Q: The target is arsenate reductase from Flammeovirgaceae, possibly a single domain of it: MHKIGDPSTIELYVRKDEYKDKQTIALAKSLGRNVHVHDIGTDAFTKTIWKDILKKLNLTPKELMNKANPYYQKNIRGKDFDSEGWLDVLMHHPFLIKAPIAVWKNKVKLLNSPQDLLKI

The starting minibinder is: SKAEEKYLKSKLKRIAKILKKLKKRFDKGEIDAEDTTFVLTALHNYLLELLEDSSDEAVKKLSKKVKKIQKSIEKLGEEVEKAAERERRRKRRN

Backbone model:
């Protein structure tokens, strides 16, 4: 069990079956850090965890969703909710959450490419 | 500017440090060819982004360091590929 804000550990929120997410894990390990992997597709998460991530990313729940996903286009596009409503949508459709997300020393970054880890 | 040059130099030093550690780990068998290639690709892409975001003046002043890093990435990539080919040959015999 590691301490809150452990400077030697990077937390990665990933989809383990995605090739770019595997690349991100490899890079994180090469930086000499302990890597704690959270699989967005299979792990259970609390609303509080996602609220904290969103706050640190400075993103709304809607902005964290992969809008190119066919499910979003068919079932969610065009609907309007308040902030809490959008958080509920995110929580009920974790496959829509953009990944990978890196957390290190109280910083959170949504990675567009593996090399974005070097920008933390 | 001097601030821009200092910024680029520090990032190039970081890339060089990561490369040195990566080669040591690869030589010791602590990281495999596939993962080494992933890290090399990420370092290369990061370098390209740094150069694109930097002024021509800063890049020119640090051109020797940039070239050295590019050569180091290329050389380790060749070493990784040779090791991967040897492993493929060994597997075919087994």

A: All structures and changes in binding described here come from prediction, not measurement.

Q: The first change is A42V, in the binder's second helix, where alanine rests against the target's L27 and Q115. What happens?

A: It comes out ahead in the prediction and becomes the current lead. Valine keeps Q115 and trades L27 for the target's Q23 and P114, while the binder's N45 loses touch with Q115. Its extra methyl groups probably fill space that alanine leaves empty.

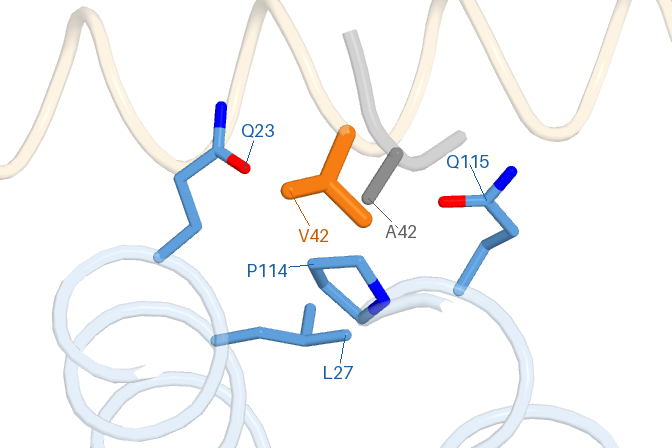
A42V among the target's Q23, L27, P114 and Q115, with the old side chain gray, the new one orange and target residues blue. Dashes in these pictures mark polar contacts in a single prediction; the description keeps to bonds found in a majority of the models.

Q: In the binder's first helix, R14 lies against the target's L118 and hydrogen bonds to its backbone. How does R14W fare?

A: The modelled interaction gets much weaker. Tryptophan touches the target's L31 and L118 but loses the hydrogen bond. The binder's R25 gains one to the target's S30, yet its V42 leaves P114 and its E49 leaves Q115. The bulky ring may push the binder out of its seat.

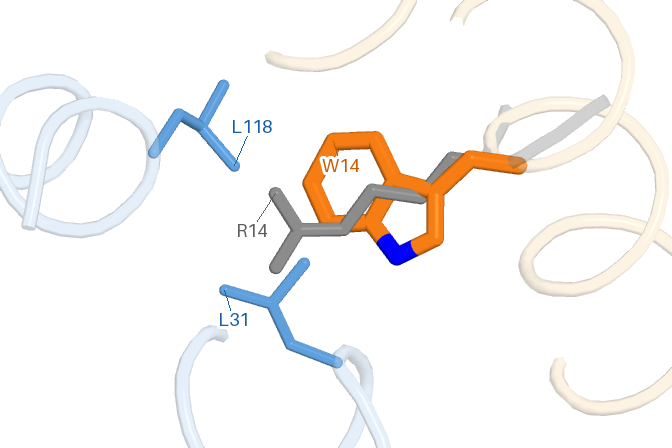
R14W with the target's L31 and L118, the old binder overlaid on the new pose.

Q: What about V39S? This second-helix valine sits against the target's A26, L27 and S30.

A: It is predicted to impair binding. Serine hydrogen bonds to S30, and the binder's R25 to the backbone of the target's K29, but valine's nonpolar contacts disappear. Covering this largely hydrophobic patch seems to be worth more than those bonds.

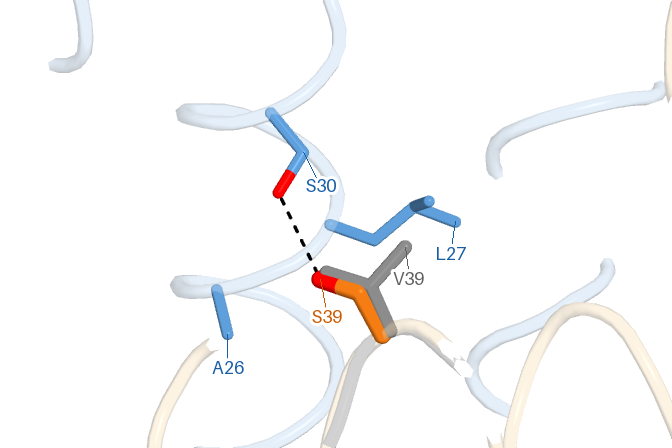
V39S beside the target's A26, L27 and S30.

Q: Next, I18L comes with E49K. In the first helix, I18 touches the target's L31. In the second, E49 lies against and hydrogen bonds to the target's Q115, and forms a salt bridge with K119, close to the like-charged D116. What is the result?

A: The variant falls far behind in the prediction. Leucine still meets L31, but lysine makes no lasting contact. Putting a positive charge where K119 had a negative partner is a plausible cause, though the two changes cannot be separated.

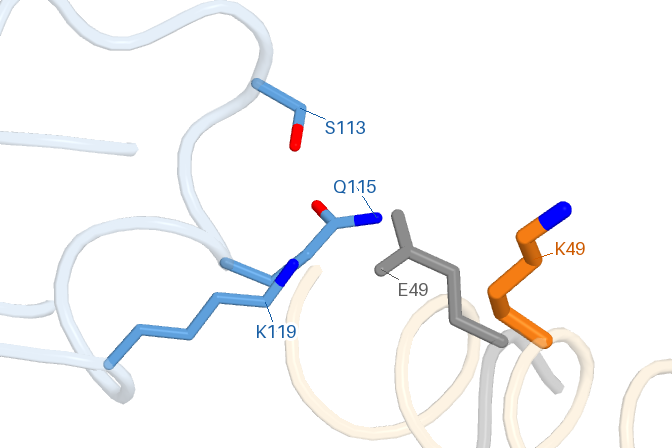
E49K near the target's S113, Q115 and K119.

Q: The binder's R25, in the first helix, only grazes the target's K29 and S30. What does R25Y do?

A: It underperforms in silico. Tyrosine just brushes K29. The binder's I18 and K21 gain contact with the target's S30, and its D32 forms a salt bridge with the target's K22, but its E49 draws away from Q115 and D116. A shift in the pose may cost more than it gains.

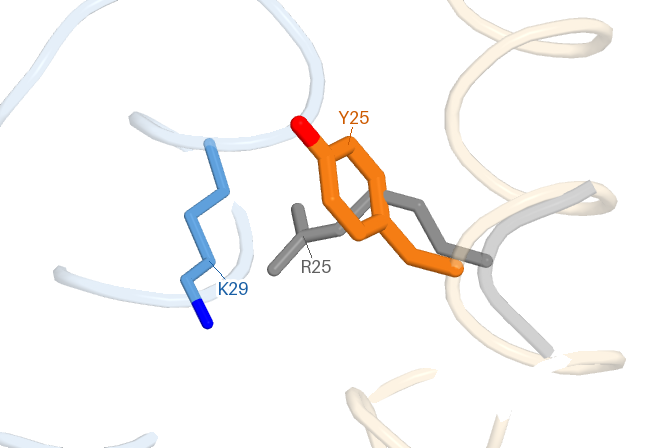
R25Y by the target's K29, with the old binder superimposed on the new pose.

Q: And R25T, replacing that same lightly touching arginine?

A: This is predicted to be strongly deleterious. Threonine has no persistent contact with the target, and the binder's E49 moves away from the target's D116. The contacts don't explain so large a drop, though threonine's poorer fit in helices might contribute.

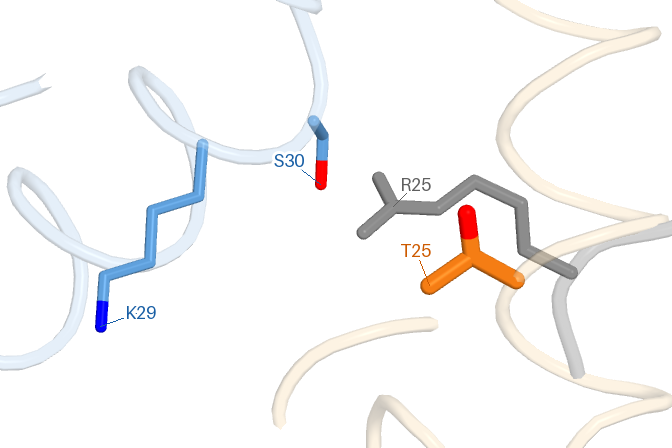
R25T with the target's K29 and S30.

Q: Now I31V is paired with F38M. I31, in a binder loop, skims the target's S30, while F38, in the second helix, lies across the target's Y19, K22, Q23 and A26. How does the pair do?

A: It is predicted to improve binding and becomes the current lead, with A42V retained. Valine no longer holds any contact, and methionine meets the same residues as phenylalanine. A flexible chain may follow this surface better than a rigid ring, but neither change is tested alone, so the credit stays with the pair.

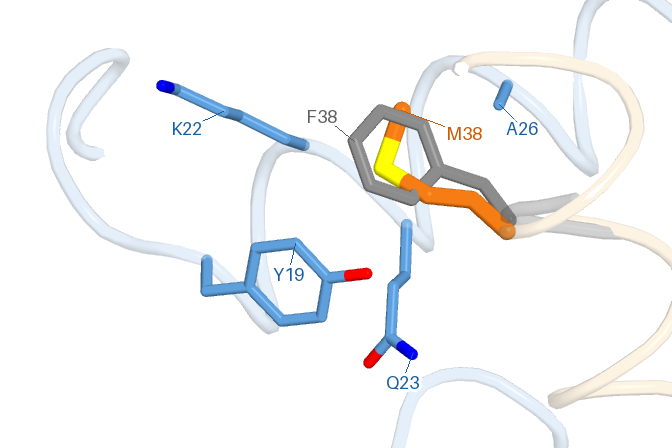
F38M against the target's Y19, K22, Q23 and A26.

Q: What follows from I18T with E49D, given that I18 touches the target's L31 and E49 engages its Q115 and K119?

A: The modelled interaction becomes far weaker. Threonine only skims the target's S30 and L31. Aspartate keeps the charge and a hydrogen bond to Q115, but loses the close packing there and the salt bridge, presumably for lack of reach. Either change could be responsible, and a new hydrogen bond from the binder's R25 to the backbone of the target's K29 does not compensate.

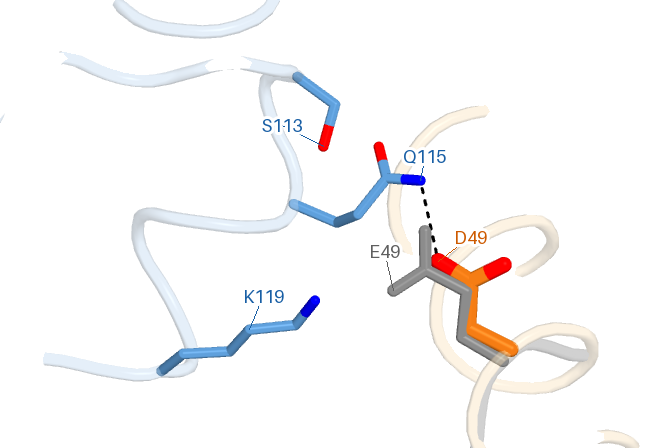
E49D alongside the target's S113, Q115 and K119.

Q: K17S and K21R both fall in the first helix. K17 has no regular contact, and K21 lightly touches the target's S30, L31 and G32. What is their effect?

A: Together they are predicted to be neutral, so the current lead stays. Serine remains clear of the target, and arginine brushes the same residues as lysine. Both probably sit too far toward the margin for these swaps to matter much.

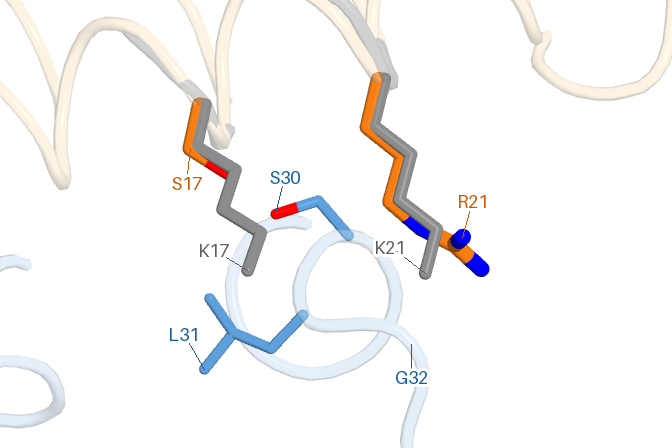
K21R and K17S, with the target's S30, L31 and G32.

Q: How about K21M with L43F? K21 skirts that same stretch, and L43, in the second helix, is only just in reach of the target's L27 and L118.

A: This variant comes out behind in the prediction. Methionine loses touch with the target, while phenylalanine settles against L27 and L118. Meanwhile the binder's R14 loses its packing against L118, and its M38 leaves the target's A26. The ring may crowd the interface, though K21M could share the blame.

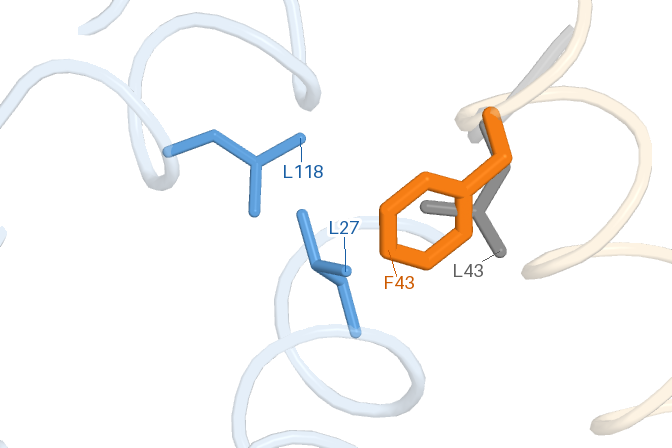
L43F next to the target's L27 and L118.

Q: D35E and Y46I are both in the second helix. D35 meets the target's A26, and Y46 spans its Q115, L118 and K119. What does the prediction say?

A: The pair underperforms by a wide margin in silico. Glutamate keeps A26, and isoleucine keeps Q115 and L118 but misses K119. The binder's M38, V39 and V42 also lose the target's A26, S30 and Q115, respectively. Tyrosine's broad ring may help seat the whole helix, although D35E could also disturb it.

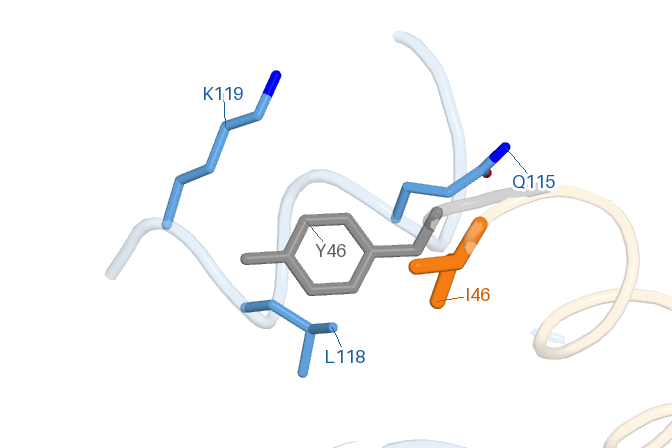
Y46I with the target's Q115, L118 and K119.

Q: Take R25N with E49L. R25 grazes the target's K29 and S30, while E49 has its hydrogen bond to Q115 and salt bridge to K119. How does that turn out?

A: It is predicted to be deleterious. Asparagine makes no stable contact. Leucine still leans on Q115 but can form neither polar interaction. That loss is a reasonable suspect, but so is removing R25, since both single changes there also come out behind in the prediction.

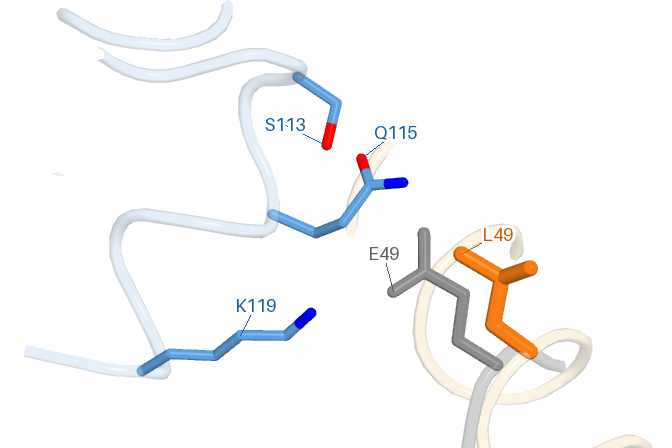
E49L near the target's S113, Q115 and K119.

Q: Q70, in the binder's third helix, has no sustained contact with the target. What does Q70E do?

A: The modelled interaction is essentially unchanged, and the change is not kept. Glutamate makes no contact either, and its charge is probably too distant to be felt.

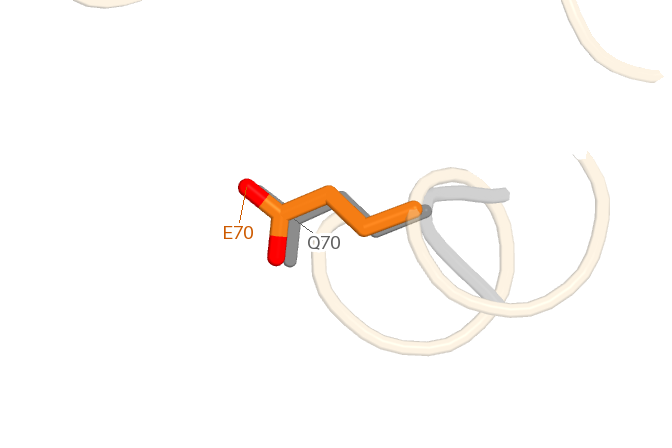
Q70E, with no target residue near enough to be drawn.

Q: What about R14K with Y46T? R14 touches and hydrogen bonds to the target's L118, near the like-charged K105, and Y46 covers the target's Q115, L118 and K119.

A: They are predicted to impair binding severely. Lysine keeps the backbone hydrogen bond but not the packing against L118, threonine retains only L118, and the binder's E49 moves away from the target's D116. Losing the aromatic surface is a likely factor, as with Y46I, but neither variant isolates it.

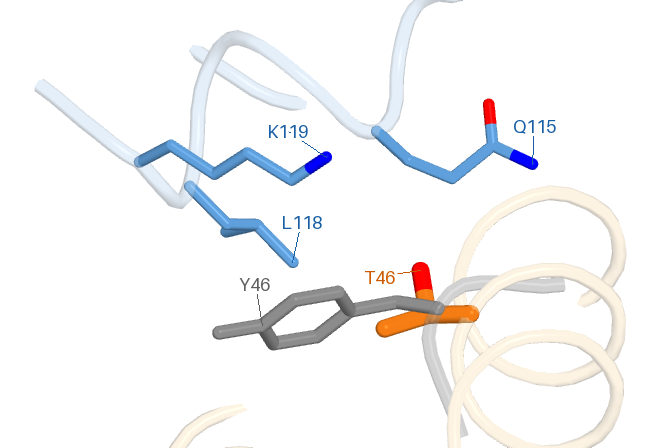
Y46T beside the target's Q115, L118 and K119.

Q: And R14L alone, replacing that arginine by the target's L118 and K105?

A: It comes out about level in the prediction, leaving the current lead in place. Leucine gives up the hydrogen bond but stays against L118, which the binder's I18 now touches too, and the like-charge pairing with K105 is gone. These effects may cancel, so the hydrogen bond appears dispensable.

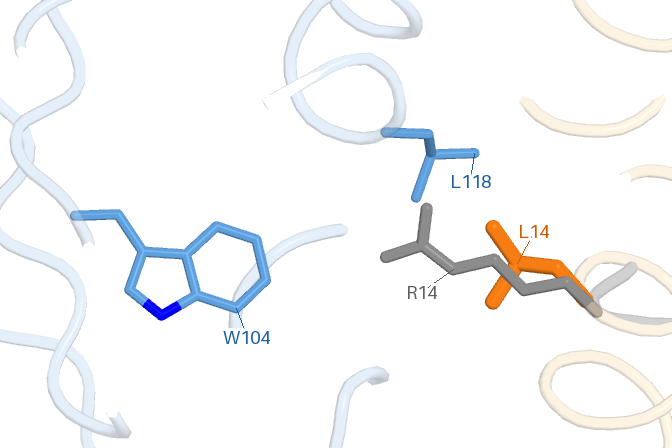
R14L with the target's W104 and L118.

Q: V42L is combined with E49P. V42 nestles among the target's Q23, P114 and Q115, and E49 engages Q115 and K119. What happens?

A: This variant trails far behind in the prediction. Leucine keeps valine's contacts and adds the target's L27, but proline makes none that last. The binder's M38 leaves the target's A26, while its K11 gains a hydrogen bond to the backbone of the target's L118. Proline removes the salt bridge and tends to break helices, so it is the likelier cause, and leucine's own effect remains unknown.

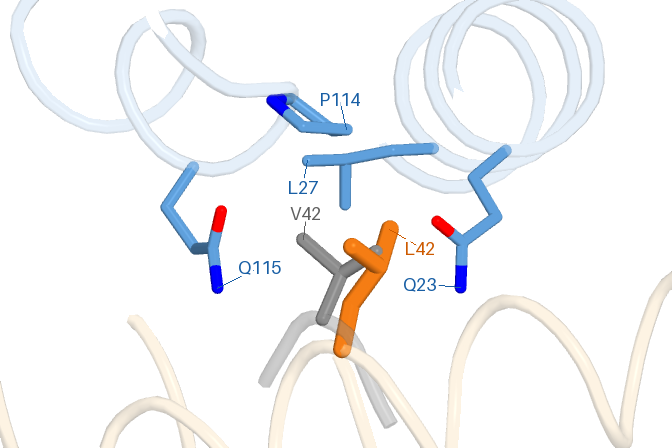
V42L among the target's Q23, L27, P114 and Q115.

Q: Which design is best overall?

A: The one carrying I31V, F38M and A42V. It far outperforms the starting design in silico, and its interface is predicted with confidence. Its sequence is: SKAEEKYLKSKLKRIAKILKKLKKRFDKGEVDAEDTTMVLTVLHNYLLELLEDSSDEAVKKLSKKVKKIQKSIEKLGEEVEKAAERERRRKRRN

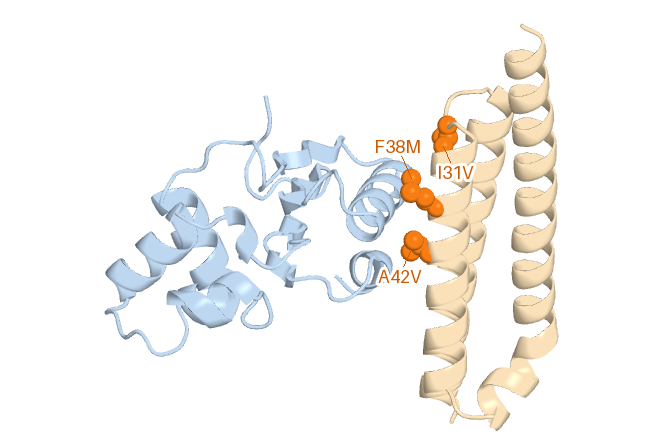
The final complex, with the target pale blue, the binder pale orange and the side chains that differ from the start as orange spheres.

Q: What does this target want from a binder?

A: The predictions favor a largely nonpolar face on the binder's second helix. That means methionine at 38 over the target's Y19, K22, Q23 and A26, tested only alongside V31. It also means valine rather than serine at 39, by the target's L27 and S30, and valine rather than alanine at 42, by its P114 and Q115. D35 borders this face at the target's A26. Farther along, they favor tyrosine at 46 and glutamate at 49, long enough to reach the target's Q115 and K119, though the evidence for both comes from paired changes.

On the binder's first helix, the predictions support hydrophobic I18 against the target's L31, either arginine or leucine at 14 against its L118, and keeping R25 despite its sparse contacts. They argue against tryptophan at 14 and, more tentatively, against phenylalanine at 43, smaller side chains at 46, and anything at 49 that gives up the salt bridge.